The target is a HEPN domain-containing protein from Psychrobacter, possibly a single domain of it.

Target sequence: MSVSNSDLEGAAARLFPQPEMIIDEATQRACVNRKYYITYHCLLSIIEEHFPSYDMSNEGMFGNTGSHNRVYLVFDDIYKNTKCKNAQRLSIKFTNFLSKRHKADYALNEDFSEFDYKQALKFAIDIPELADNIAEVQKQKAI

Starting nanobody, numbered sequentially: DVQLVESGGGLVQPGGSLRLSCAASESYFSKLPWAWYRQGPGEQRELVAVIFPSDSTLYADSVKGRFTISRDNAKNMVYLLMSNLRPEDTAVYYCNRFEGGPWGQGTQVTVSS

Here is the predicted structure of the unmutated complex.
């Protein structure tokens, strides 16, 4: 591994030190892209470390649905099996963030609104917090 | 191959309602998220609603409170109940697995102004 999740966080912080102050739409779209991928890799690490029974390959229980899609499917399944509300919230928020990132990356003929941007920034904060809470609960079960 | 047949579209007045149906030939139907997308004239296809295997749901902000996604795992059917329709809801509506393909023919919804 040539870079860590922490390295990616540091790079984004240097590129976008005050994301709430960005008003240029193209810059906002780039910021959403980087924050999304940091969040995605954070969630992959949590799944690998705390929920290793989930096979994230095309051969796992979710099949060939795409690597990003399998992330929210894992947390949806955790909710289905345990009724952990934080897992449900995470699955829904990450699905929405994935949709915002797709809009930011590919929907160049559509307006990426201040509402879209503020929501994406909030997801980048909320999702890791939910993930940490879920991981902490899972650690207690292992003890 | 997944085959998708959307139906239930039509012409409706503003404030009206429609219920869209989607028949999916998918052996993993109950284990996948299902979604409705729409594509207006000259626009890119956009996500409208998702239903997860847990029955959790997600809606685009523009339709929240007006549209309801549901499914019937026994019949491999996905539904979209649309109420309080507006002219900007005019589009071809498609169902699919979330982030999947291929696509069906879609069903046209036209809300006259």
């Amino acid at each position: 591994m040539s870079v860590s999740n922490s390295d990616l966080e540091g790079a984004a912080a240097r590129l976008f030190p005050q994301p709430e102050m960005i008003i240029d739409e193209a810059t906002q779209r780039a910021c959403v892209n980087r924050k999304y991928y940091i969040t995605y890799h954070c969630l992959l690490s949590i799944i690998e470390e705390h929920f290793p029974s989930y096979d994230m390959s095309n051969e796992g229980m979710f099949g060939n649905t795409g690597s990003h899609n399998r992330v929210y499917l894992v947390f949806d399944d955790i909710y289905k099996n345990t009724k952990c509300k934080n897992a449900q919230r995470l699955s829904i928020k990450f699905t929405n963030f994935l949709s915002k990132r797709h809009k930011a990356d590919y929907a160049l003929n559509e307006d990426f609104s201040e509402f879209d941007y503020k929501q994406a920034l909030k997801f980048a904060i909320d999702i890791p917090e939910l993930a940490d809470n879920i991981a902490e609960v899972q650690k207690q079960k292992a003890i | 191959d997944v085959q998708l047949v959307e139906s239930g579209g039509g012409l409706v007045q503003p404030g009206g309602s429609l219920r869209l149906s989607c028949a999916a030939s998918e052996s993993y139907f109950s284990k996948l998220p299902w979604a409705w997308y729409r594509q207006g004239p000259g626009e890119q296809r956009e996500l409208v609603a998702v239903i997860f295997p847990s029955d959790s749901t997600l809606y685009a902000d523009s339709v929240k409170g007006r549209f309801t996604i549901s499914r019937d795992n026994a019949k491999n059917m996905v539904y979209l109940l649309m109420s309080n329709l507006r002219p900007e809801d005019t589009a071809v509506y498609y169902c699919n697995r979330f982030e999947g393909g291929p696509w069906g023919q879609g069903t046209q919804v036209t809300v006259s102004s």

All structures and outcomes here are computational predictions, with no experiment behind them.

F to L at position 52, in the binder's CDR2, is expected to raise affinity. The starting nanobody has no reliable placement, whereas L52 settles against the target's helical residues Y72, D76 and S91. A flexible aliphatic side chain may fit there more easily than a ring. This becomes the working design.

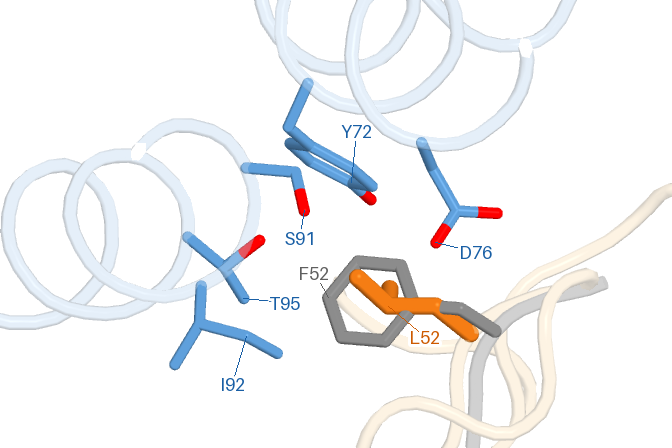
F to L at position 52 beside target Y72, D76 and S91, with the old side chain gray, the new one orange and the target blue. These views use one predicted model apiece and draw its polar contacts as dashes; only those that persist from model to model count as bonds in the text.

With K to R at position 31, in CDR1, the predicted interaction is greatly reinforced. K31 only grazes target L73, and R31 grazes M61 as well. Both are positively charged, and such faint contacts don't explain so large a gain. R31 is kept.

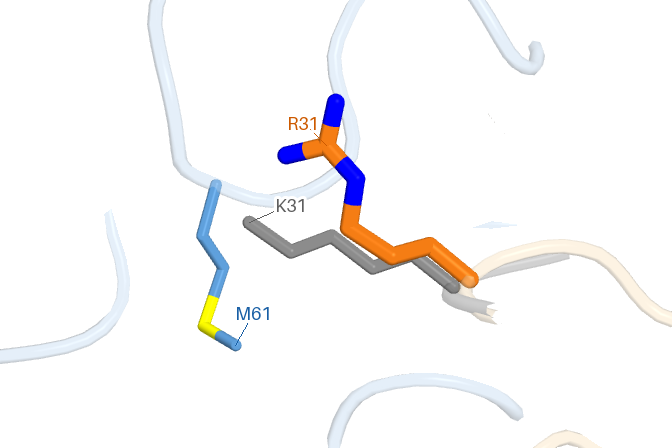
K to R at position 31, near target M61.

Next come P to R at position 53, S to G at 54 and L to V at 58: probably much looser than the working design. Beforehand, P53 rests on target L73, and L58 on T95 and N96. S54 hydrogen-bonds to target D76 through both backbone and side chain while touching Y79. The variant has no dependable pose, and no single replacement can be blamed.

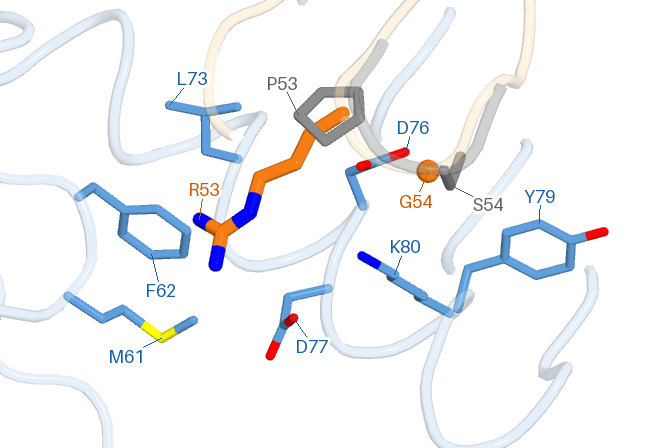
P to R at position 53 and S to G at 54, overlaid on the earlier pose near target L73, D76 and Y79.

The variant with S to R at position 54 alone is predicted to be severely impaired, and it cannot be placed reliably. Arginine might seem a natural partner for target D76, but the short serine probably holds the loop at a hydrogen-bonding distance that a long side chain cannot keep.

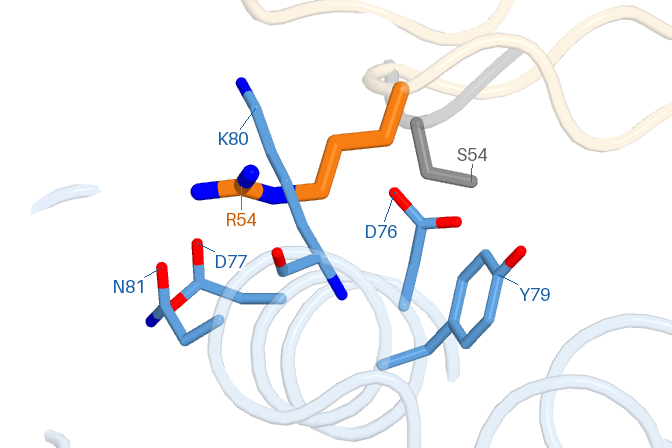
S to R at position 54, overlaid on the earlier pose near target D76, Y79 and K80.

Checked in silico, P to Y at positions 33 and 53 with S to D at 56 looks like a major downgrade. In the working design, P33 contacts target Y72 and L73, P53 contacts L73, and S56 hydrogen-bonds to Q88 while touching I92. No convincing pose survives. The bulky rings, the new charge or both could be responsible.

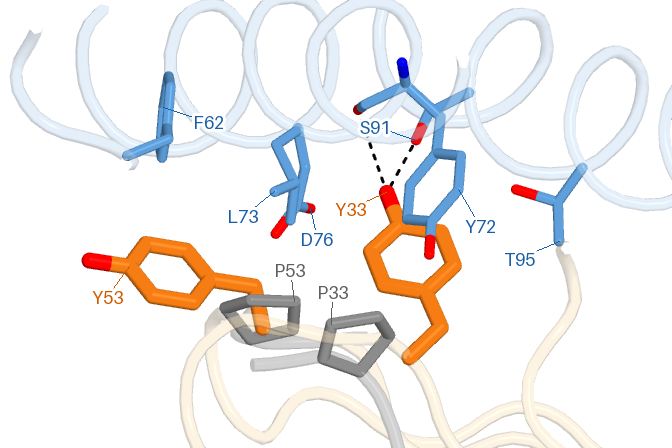
P to Y at positions 33 and 53, near target Y72, L73 and D76.

It seems that L to A at position 52, S to L at 54 and S to G at 56 are together highly unfavorable to predicted binding. The placement becomes uncertain. This design shortens the side chain lying on target Y72 and removes the hydroxyls that bond to D76 and Q88, so several losses may add up.

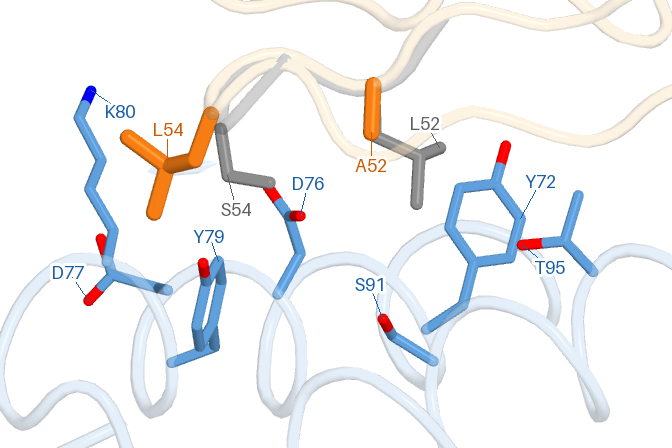
L to A at position 52 and S to L at 54, overlaid on the earlier pose near target Y72, D76 and Y79.

F to Y at position 98, in CDR3, is expected to lower affinity sharply. F98 nestles among target Y72, T95, L98 and S99, while the Y98 variant finds no trustworthy pose. The only addition is a hydroxyl, which suggests little room at the ring's tip.

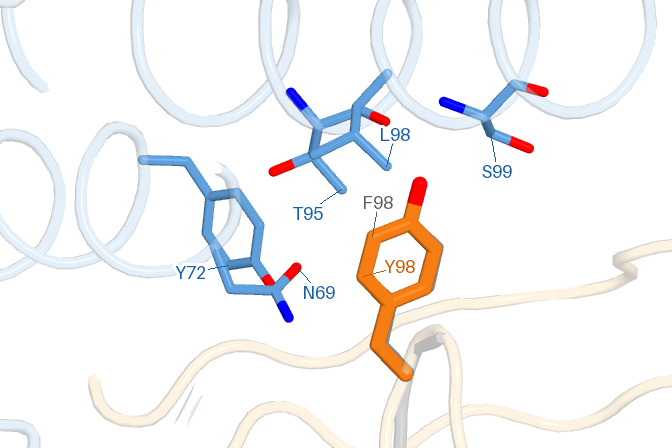
F to Y at position 98, overlaid on the earlier pose among target Y72, T95, L98 and S99.

With Y to N at position 28, in CDR1, the modelled interaction is reinforced. Neither residue keeps consistent contact with the target, but the backbone of framework Q44 gains a hydrogen bond to target E110. Any benefit is presumably indirect. N28 joins the working design.

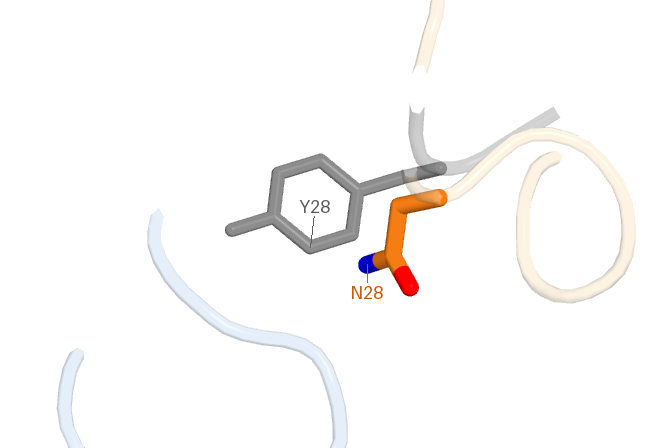
Y to N at position 28, with no target residue close enough to draw.

Now F to H at position 98: probably indistinguishable from the working design. Histidine gives up the contacts with target T95 and L98, but stays on Y72, hydrogen-bonds to it, and bonds to N69 through its backbone. Binder E99 moves from target L98 to N69, and the Q44 bond disappears. The new polar contacts may offset the losses. F98 stays.

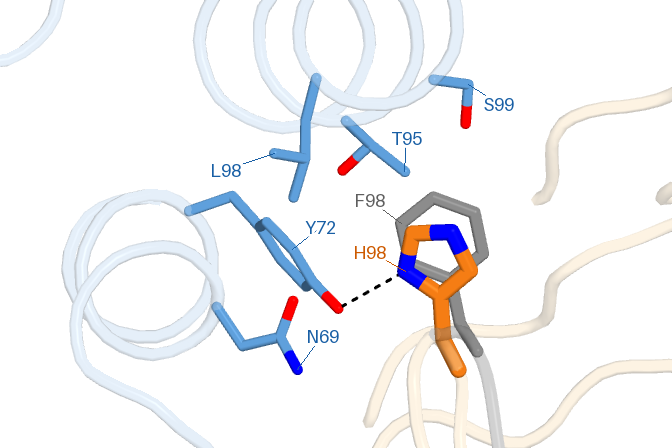
F to H at position 98, among target N69, Y72, T95 and L98.

The variant with F to Y at position 98, now alongside N28, is predicted to be badly impaired. Y98 touches target Y72 and T95 and hydrogen-bonds to the T95 backbone, but loses L98. Binder L52 also leaves target S91, and Q44 loses its bond to E110. The hydroxyl apparently finds a partner at the cost of the surrounding fit.

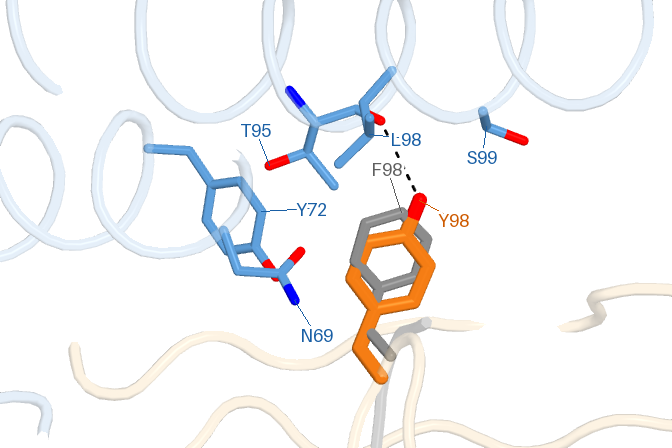
F to Y at position 98, beside target Y72, T95 and L98.

Modelled in the N28 background, S to R at position 54 looks like a steep downgrade. Serine's hydrogen bonds to target D76 and its contact with Y79 again give way to an unresolved pose. Besides being bulky, arginine may be repelled by nearby target K80.

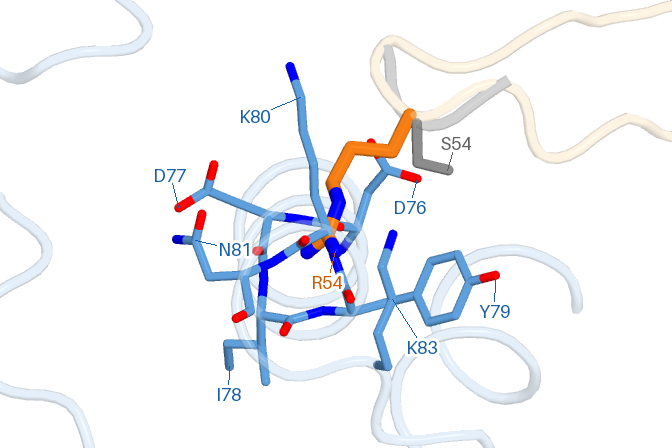
S to R at position 54, overlaid on the earlier pose near target D76, Y79 and K80.

It seems that S to D at position 30, L to I at 32 and P to A at 33, all in CDR1, are favorable to predicted binding. Position 30 has no lasting target contact either way. I32 brushes target T65, as leucine does, and also L73, while A33 keeps Y72 but releases L73. Binder E99 gains contact with target H102. The loop may sit more comfortably, though no replacement can be credited individually. All three enter the working design.

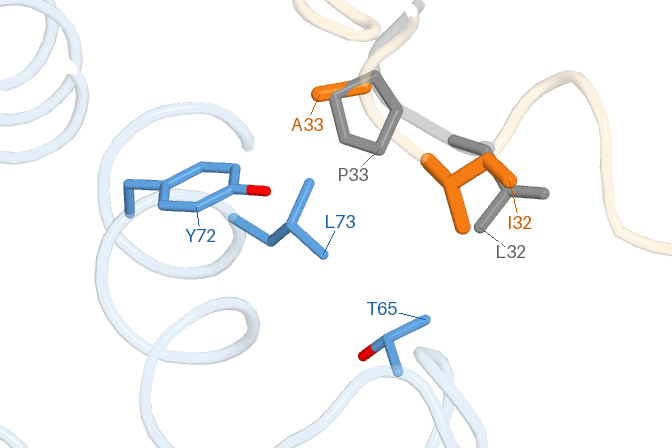
L to I at position 32 and P to A at 33, near target T65, Y72 and L73.

Combining I to T at position 32 with L to V at 52 and 58 is expected to lower affinity greatly. T32 loses the light touches on target T65 and L73. V52 keeps Y72 and D76 but no longer reaches S91, and V58 retains I92, T95 and N96. Binder Q44 picks up target N109, yet the smaller side chains may collectively fill the interface less well.

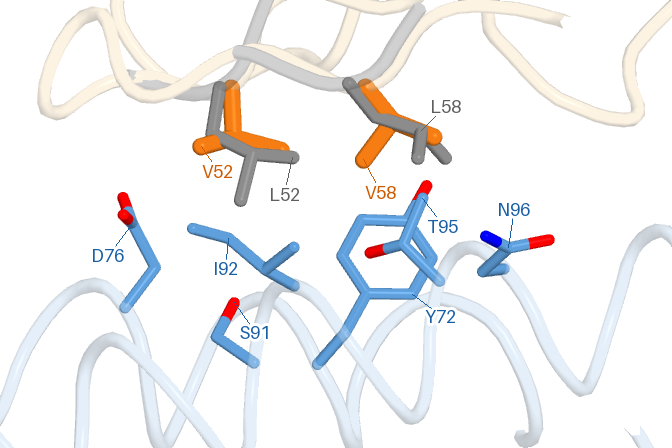
L to V at positions 52 and 58, near target Y72, S91, I92 and T95.

With N to R at position 28, the predicted interaction is essentially undisturbed. N28 now skims the target loop at M61, F62 and G63, whereas R28 skims only G63. So peripheral a position probably has room for the extra length and charge. N28 stays.

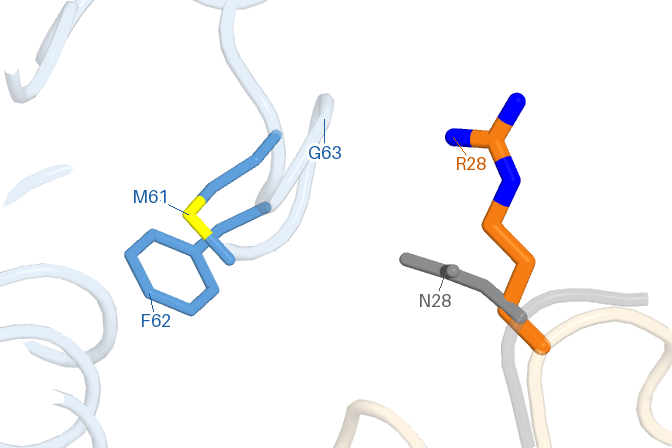
N to R at position 28, beside target M61, F62 and G63.

Then P to W at position 53: probably far looser than the working design. Proline lies against target L73, and the tryptophan variant has no credible pose. A large ring may crowd the helix, or losing proline's rigidity may disturb neighboring S54.

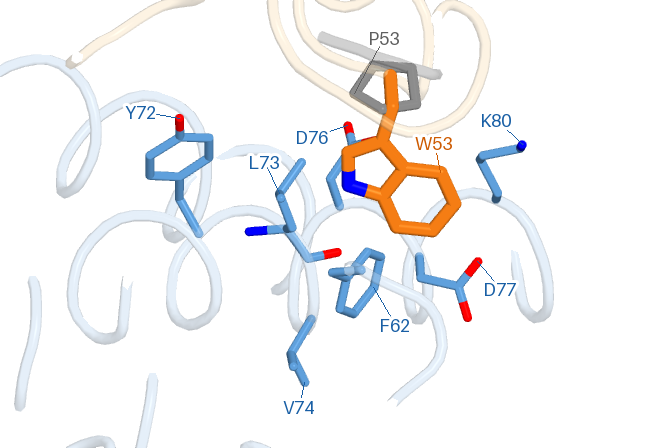
P to W at position 53, overlaid on the earlier pose near target F62, L73 and D76.

The variant with F to L at position 98 is predicted to be impaired. Leucine keeps target Y72, T95 and L98 but misses S99. Binder N28 gains contact with target T65 and a hydrogen bond to the N64 backbone, and the A33 backbone bonds to Y72. However, binder L52, L58 and D61 lose target Y72, T95 and F115, respectively. A flat ring may seat the whole binder better.

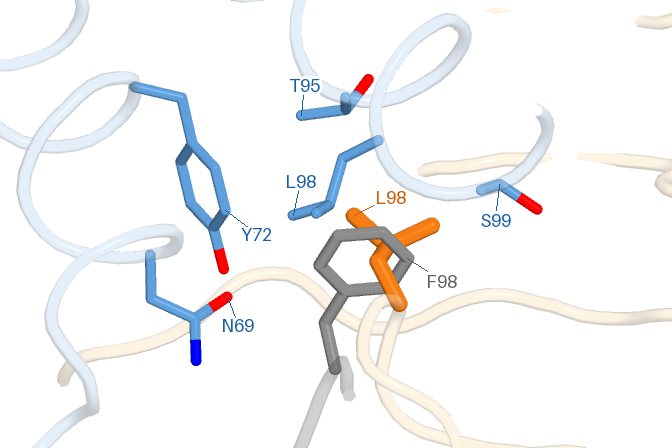
F to L at position 98, among target Y72, T95, L98 and S99.

Checked in silico with the revised CDR1, F to Y at position 98 looks like a downgrade. The binder adopts a different pose, in which Y98 leaves the site around target Y72, lies on I92 and bonds to N96 through its own backbone. This again suggests that the original site accommodates tyrosine poorly.

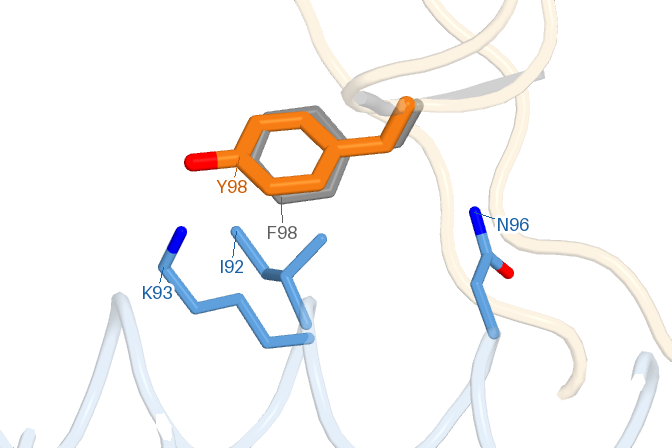
F to Y at position 98, with the old binder overlaid on the new pose near target I92, K93 and N96.

It seems that N to V at position 28, V to T at 50 and L to Y at 58 are jointly inconsequential for predicted binding. V28 gains target T65, T50 has only a light touch on T95 where valine rests firmly, and Y58 keeps I92 but loses T95 and N96. Elsewhere, the binder's A33 backbone and Y37 bond to target Y72 and S99, and L52 reaches I92. Binder S56, D61 and F98 lose target I92, F115 and Y72, respectively. Gains and losses may cancel, and the working design stands.

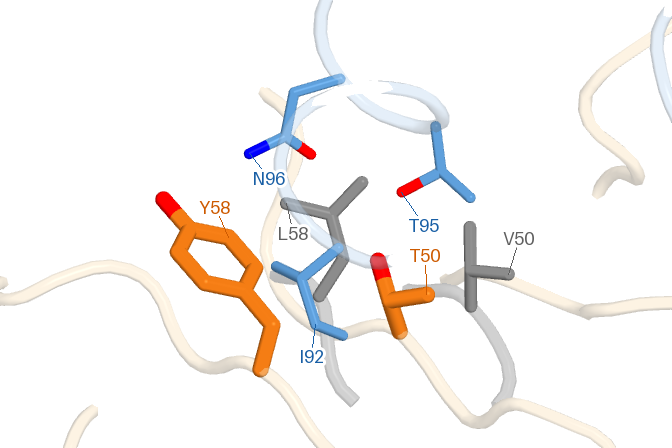
V to T at position 50 and L to Y at 58, near target I92, T95 and N96.

The best design overall carries N28, D30, R31, I32, A33 and L52. It has a confidently modelled interface and is predicted to bind far better than the start.

Its sequence: DVQLVESGGGLVQPGGSLRLSCAASESNFDRIAWAWYRQGPGEQRELVAVILPSDSTLYADSVKGRFTISRDNAKNMVYLLMSNLRPEDTAVYYCNRFEGGPWGQGTQVTVSS

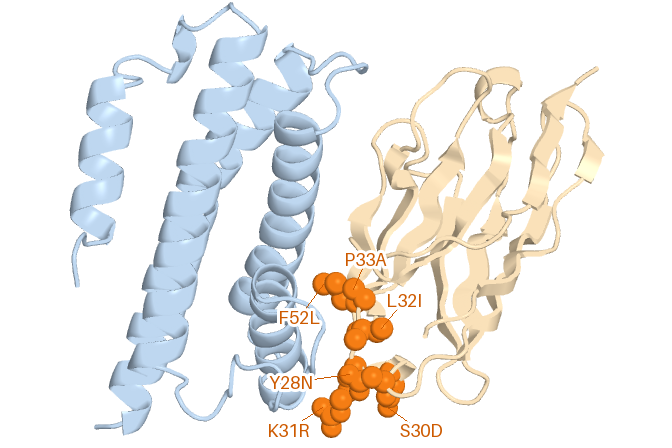
The final complex, with the target pale blue, the binder pale orange and side chains that differ from the start as orange spheres.

For this target, the predictions favor a close fit of CDR2 and CDR3 against the helices. In CDR2, that means leucine at 52 against target Y72, D76 and S91, compact proline at 53 on L73, and serine at 54 to hydrogen-bond with D76. The best design also bonds S56 to target Q88 and lays V50 and L58 on the patch around T95, though these positions are never changed alone. In CDR3, position 98 favors a small aromatic ring beside target Y72: phenylalanine, or histidine about equally where tried. Binder E99 adds contact with target L98 and H102, while framework Q44 and D61 reach E110 and F115.

In CDR1, the predictions favor R31 and the combination of D30, I32 and A33, with position 28 accepting arginine as readily as asparagine. They argue against tyrosine or leucine at 98, arginine at 54, tryptophan at 53, and shrinking several hydrophobic side chains at once.